Designing an antibody Fv against a muconolactone isomerase domain protein

The target was a muconolactone isomerase domain-containing protein from Actinomycetes. Its site spanned two helical stretches and neighboring strands and loops, mixing charged side chains, hydrophobic patches and accessible backbone.

Target sequence: MRTMLVIHMDTQKASRMIDNNEMAQFMQSALERLRPEAAYFGPHGGARTAFVVIDLEEPSQLPSITEPFFSQLGATIEMFPVMTADDVRTGLQQLASS

Starting Fv: VH: QVQLVQSGAEVKKPGASVKVSCKASGYTFTDYFYHWVRQAPGQGLEWMGRIRVFLYRAKYAPRLQDRVTMTRDTSTSTVYMELSSLRSEDTAVYYCARLGVFLEGQDYWGQGTTVTVSS VL: DVVMTQSPLSLPVTLGQPASISCKSSQSYRYALRGDGLNWFQQRPGQSPRRLIYEASNRASGVPDRFSGSGSGTDFTLKISRVEAEDVGVYYCMQEGKNTDTFGQGTRLEIK

Predicted structure:
């Protein structure tokens, strides 16, 4: 299921990782593990934020996916299903035929 | 330094199985997908499958899915490819590869493992 | 299954001249937000393959700028602006898919 992760980083922990030159390697490792469809980074809600779109295959994957962000970045994580324009088109066609 | 070191050459008879290992060193093993690609003599590259070590999830080429199994051992930083019911057309060099997707796109290839299937 | 078709299969080129390789896929695969999952690999004689291009047009680290990729959807092109002696080898396109990846049959580049 296509899922958006909104990863809000704790300011002090993220700043410490940047100051220690650890953030680039952490982000590279996270992106390679997740292999997301898309990833965007920028300030949001007063915090450094990652917007990451993944295919969540099973709910049991969530502890492995989220724990590095919780433990190392002190993150808060929002997640919700998302659609492409094609997904919306398909969904509206199905709704009309039900 | 990142290295992928594969197990040695193998000679097998038709109907047997082969298990090739690929040991990773010099980086975080669990962060990556590992691919298996083979090349028959004088032929092109054939993608066999990949294993997502982090979630222990493998995906296989449809032509091979009934005969191939990819596994890993995190304690030794090793991925494995096992091919069963061997045929002469399975004679090839078998490569493991870590194919990066993000940031630097860094790839690493094993040295290759020659598997010969002959009667 | 996805079928990747390369042309030409054999490409003799004069040193210093440009080269162009076409790759066509039977199905498109495109990340909605990242773009096309199309890669180009080079295999020099006696060596393991190496990636030159990812996401159709991005050069991998350490790849000379004489290599460029273009195209979208099902039609892609690898170009070498000036062929050098070390460019001899076989070039493969590979399309990523949700569940599987697929290589083209390869293009053998040789110096005349």

All structures and effects described here were computed with a structural model, so they are plausible but have not been measured. Binder residues carry HC (heavy chain) or LC (light chain), and unmarked residues belong to the target. Numbering is sequential along each chain.

The first variant, LC Y31T, was predicted to boost binding. This CDR-L1 position packed against Glu37 as either tyrosine or threonine, but its neighbors changed. LC Ala32 and LC Leu33 now formed backbone-to-backbone hydrogen bonds with Glu37, and LC Leu33 reached Pro36, while LC Arg34 let go of Pro36 and Glu37. The smaller side chain may have let the loop pair with the target strand. This variant became the parent, the best design so far and the basis for further mutation.

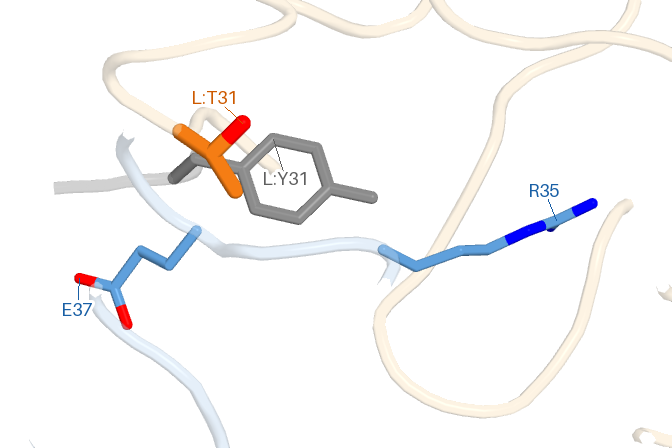
LC Y31T beside Arg35 and Glu37, with the old side chain gray, the new one orange and target residues blue. Each close-up shows one of several predicted models, with close polar atoms joined by dashes; the text goes by what most predictions agree on, which may be fewer bonds.

LC G37L, also in CDR-L1, was expected to help and was carried forward. Neither residue made steady contact with the target, but a close approach of two positive charges, HC Arg50 and Arg35, disappeared. The benefit was probably indirect, perhaps through a less flexible loop.

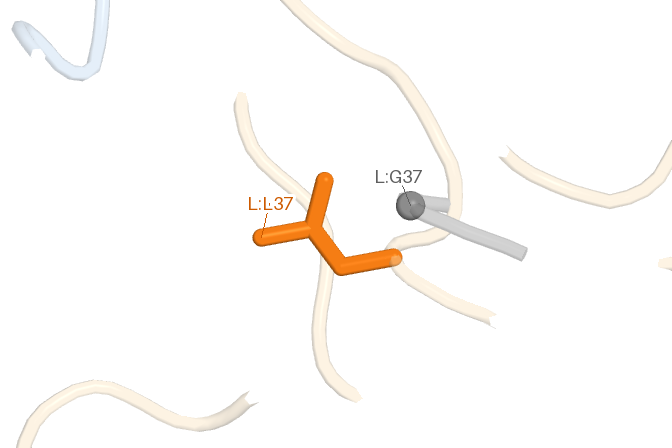
LC G37L, with no target residue near enough to draw.

For HC R52N/F54Y with LC A60D, the predicted effect was positive. In CDR-H2, HC Asn52 kept the arginine's hydrogen bond to the Arg33 backbone but lost the one to Leu34. HC Tyr54 still lay against Arg33 and Ser64, trading contact with Ile65 for a hydrogen bond to the Ser64 backbone, as its added hydroxyl allows. LC position 60 stayed off the target, and packing was lost between HC Asp31 and Arg33 and between HC Leu55 and Gln61. No single mutation could be credited, and all three entered the parent.

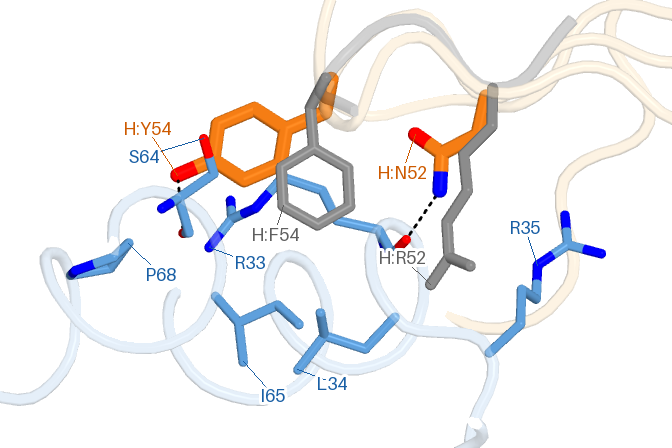
HC R52N/F54Y near Arg33, Leu34, Ser64 and Ile65.

HC Y32S/R57N/V101A was predicted to destabilize the complex and was dropped. HC Tyr32 had rested on Glu32, which serine only grazed. The salt bridge from HC Arg57 to Glu57 became a hydrogen bond. HC Ala101 kept the valine's contacts with Glu32 and Arg35, although HC Leu103 left Ser29. Thinner packing, the lost charge pair or both may have been responsible.

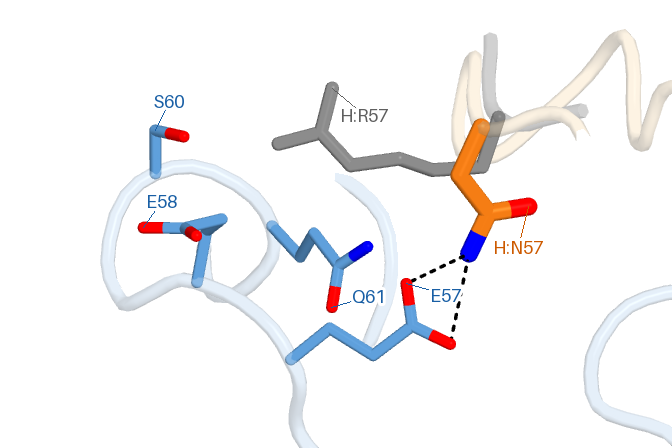
HC R57N near Glu57, Glu58, Ser60 and Gln61.

HC Y32F was predicted to leave binding about the same, so the parent stood. Both rings packed against Glu32, suggesting that the hydroxyl at this CDR-H1 position contributed little.

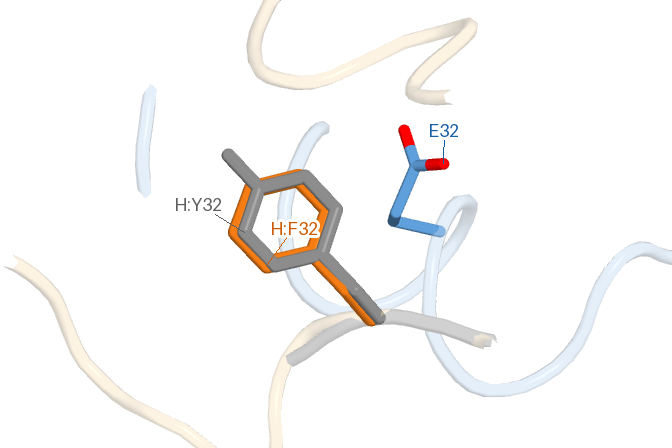
HC Y32F beside Glu32.

The predicted effect of LC A32E was neutral, and it was not kept. Glutamate preserved the backbone pairing with Glu37, and added packing on Ala38 and a hydrogen bond to Tyr40. The cost of stripping water from a carboxylate may have offset these gains.

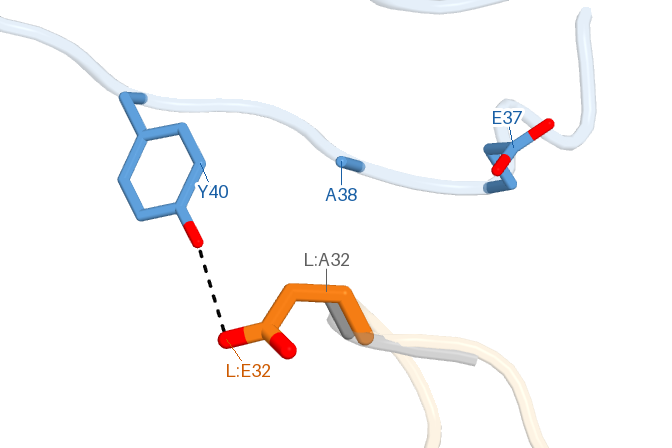
LC A32E with Glu37, Ala38 and Tyr40.

HC F33P was expected neither to help nor to hurt, leaving the parent unchanged. Proline lay against Arg35 as phenylalanine had, so an aromatic ring seemed unnecessary here. HC Arg57 gained hydrogen bonds to Gln61 and the Asp55 backbone without evident benefit.

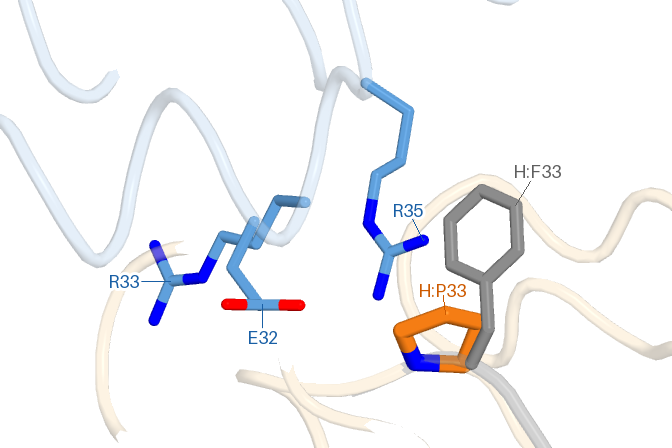
HC F33P near Glu32, Arg33 and Arg35.

HC L99E, in CDR-H3, made little predicted difference and was set aside. It retained a backbone hydrogen bond to Arg35 and added a salt bridge with that residue. However, HC Tyr32 lost its packing on Glu32, and HC Phe102 its packing on Arg35. The new charge pair apparently only compensated for these losses.

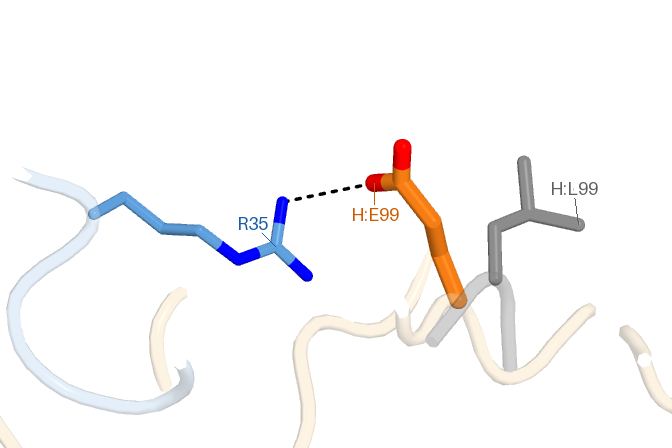
HC L99E beside Arg35.

HC R57N/K59W with LC E96G was predicted to diminish binding sharply and was discarded. HC Arg57 and HC Lys59 had both formed salt bridges with Glu57. Their replacements merely brushed Arg33, and the Fv sat in a different orientation. LC position 96 skimmed Arg35 before and after. Removing both positive partners of Glu57 may have released an anchor, though the bulky tryptophan or flexible glycine could also have contributed.

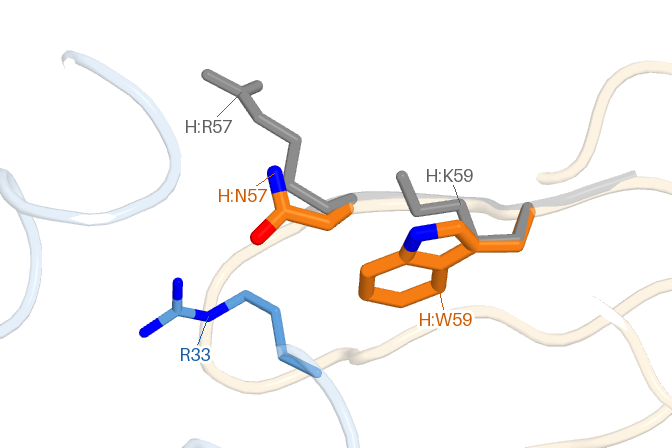
HC R57N/K59W near Arg33, with the old binder laid onto the new pose.

With LC N58K, predicted binding was essentially unchanged, and the parent was retained. This CDR-L2 position had no lasting target contact in either form. A new salt bridge between HC Arg57 and Glu58 brought no clear advantage.

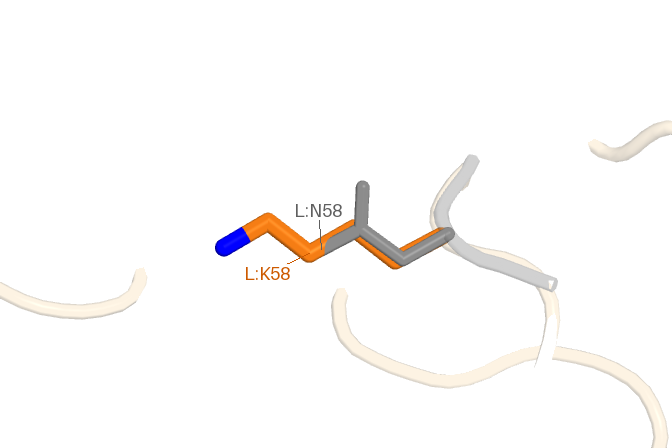
LC N58K, with no target residue within drawing range.

HC N52Y/Y54L/F102Y/L103I was expected to hurt greatly and was rejected. In the parent, the two CDR-H2 residues bonded to the backbone of Arg33 and Ser64, while the two CDR-H3 residues covered Gln28, Ser29, Leu31, Glu32 and Arg35. The variant could not be placed reliably on the target, so its contacts were unknown. Reshaping both loops at once plausibly spoiled the fit.

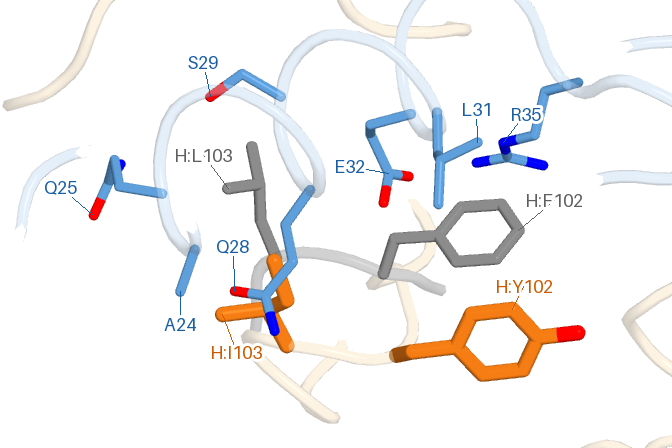
HC F102Y/L103I laid onto the parent's pose, near Gln28, Ser29, Leu31, Glu32 and Arg35.

HC Y32F/F33P/R57S/V101I was predicted to stabilize the complex and became the parent. HC Phe32 and HC Pro33 kept the packing on Glu32 and Arg35. HC Ser57 made a hydrogen bond to Glu57 in place of a salt bridge, with HC Lys59 still supplying a charge. HC Ile101 held the valine's contacts with a larger side chain, and HC Leu55 gained packing on Leu34. The first two mutations had been neutral alone, which pointed to the other two or to the combination. Arginine at HC position 57 was evidently dispensable in this setting.

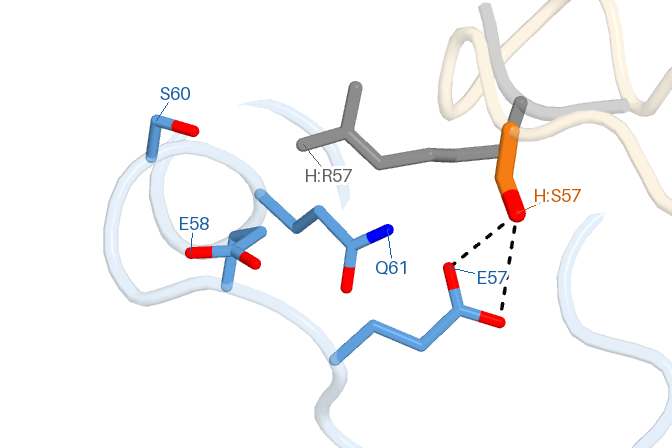
HC R57S near Glu57, Glu58, Ser60 and Gln61.

For HC F102N the predicted effect was negative, so phenylalanine stayed. Its ring had spanned Gln28, Leu31, Glu32 and Arg35, whereas asparagine kept only the Gln28 contact and the backbone hydrogen bond to Glu32. Neighboring HC Leu103 also lost its packing on Gln28 and Ser29 and its bond to Glu32. The large nonpolar ring probably seated this part of CDR-H3 on the helix.

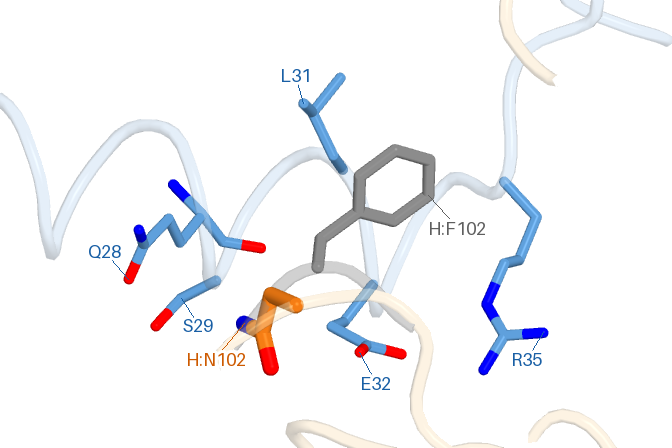
HC F102N with Gln28, Ser29, Leu31, Glu32 and Arg35.

HC Y54R/L55M/F102N with LC R34G was predicted to destabilize the complex severely and was not adopted. The parent's HC Tyr54 and HC Leu55 had covered Arg33, Leu34, Ser64 and Ile65, and LC Arg34 had lain near Arg35. No dependable arrangement emerged for the variant. HC F102N had already been unfavorable alone, and putting an arginine near Arg33 may have added repulsion.

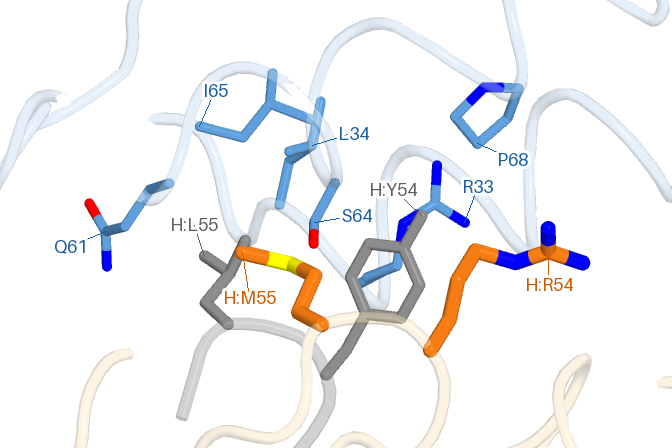
HC Y54R/L55M with Arg33, Leu34, Ser64 and Ile65.

HC F32Y/N52R/Y54F with LC D60V was expected to hurt, and the parent remained. HC Arg52 regained its bond to the Leu34 backbone and paired with Glu57, but HC Lys59 lost that partner. HC Phe54 reached Pro68 but lacked the hydrogen bond to Ser64. HC Tyr32 still met Glu32, and LC Val60 stayed off the target. Elsewhere, HC Asp31 gained contacts with Ser29 and Arg33, HC Leu55 exchanged Leu34 for Gln61, and HC Phe102 left Arg35. The result agreed with the earlier gain from HC Asn52, HC Tyr54 and LC Asp60, without separating them.

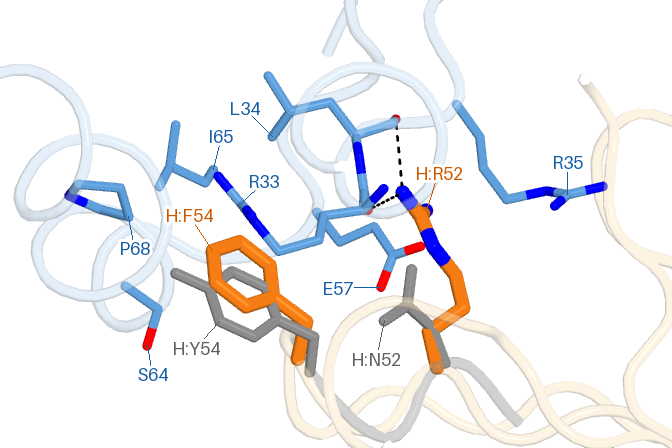
HC N52R/Y54F near Arg33, Leu34, Glu57, Ser64 and Pro68.

HC L55F was predicted to diminish binding and was dropped. Phenylalanine kept the leucine's packing on Leu34 and Ile65 and added Gln61, so the contacts did not explain the loss.

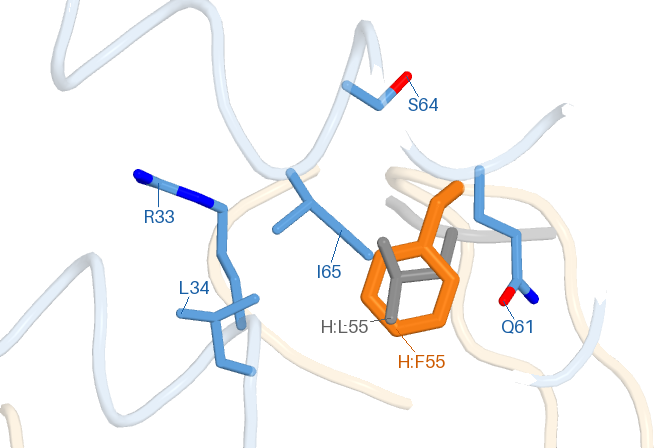
HC L55F near Leu34, Gln61 and Ile65.

The best design combined HC Y32F/F33P/R52N/F54Y/R57S/V101I with LC Y31T/G37L/A60D. It was predicted to bind far better than the starting Fv, and its interface was modelled with confidence.

Final Fv: VH: QVQLVQSGAEVKKPGASVKVSCKASGYTFTDFPYHWVRQAPGQGLEWMGRINVYLYSAKYAPRLQDRVTMTRDTSTSTVYMELSSLRSEDTAVYYCARLGIFLEGQDYWGQGTTVTVSS VL: DVVMTQSPLSLPVTLGQPASISCKSSQSYRTALRGDLLNWFQQRPGQSPRRLIYEASNRDSGVPDRFSGSGSGTDFTLKISRVEAEDVGVYYCMQEGKNTDTFGQGTRLEIK

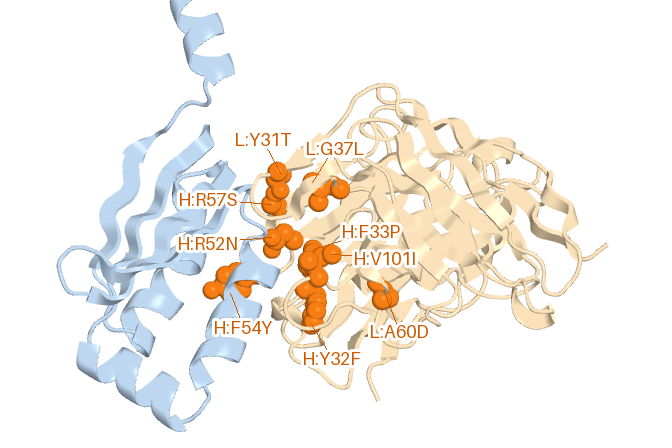
The whole final complex, with the target pale blue, the binder pale orange and side chains that differ from the start as orange spheres.

Overall, the predictions favored a hydrophobic CDR-H3 over the stretch from Gln28 to Arg35, with HC Ile101, HC Phe102 and HC Leu103 offering their backbone to Glu32. Of these, the phenylalanine had the clearest support. In CDR-H2, they favored HC Asn52 and HC Tyr54 bonding to target backbone, leucine at HC position 55 against Leu34 and Ile65, and a positive HC Lys59 facing Glu57. In CDR-L1, a small LC Thr31 accompanied backbone pairing with Glu37, and LC Leu37 appeared to help indirectly. Salt bridges from HC Asp31 to Arg33 and LC Lys98 to Asp55 completed the interface but were never probed.

The predictions argued against a small polar residue at HC position 102 and phenylalanine at HC position 55. Less directly, they warned against leaving Glu57 without a positive partner or altering the packing residues of CDR-H2 and CDR-H3 together. Extra hydrogen bonds or salt bridges were not in themselves enough to improve predicted binding.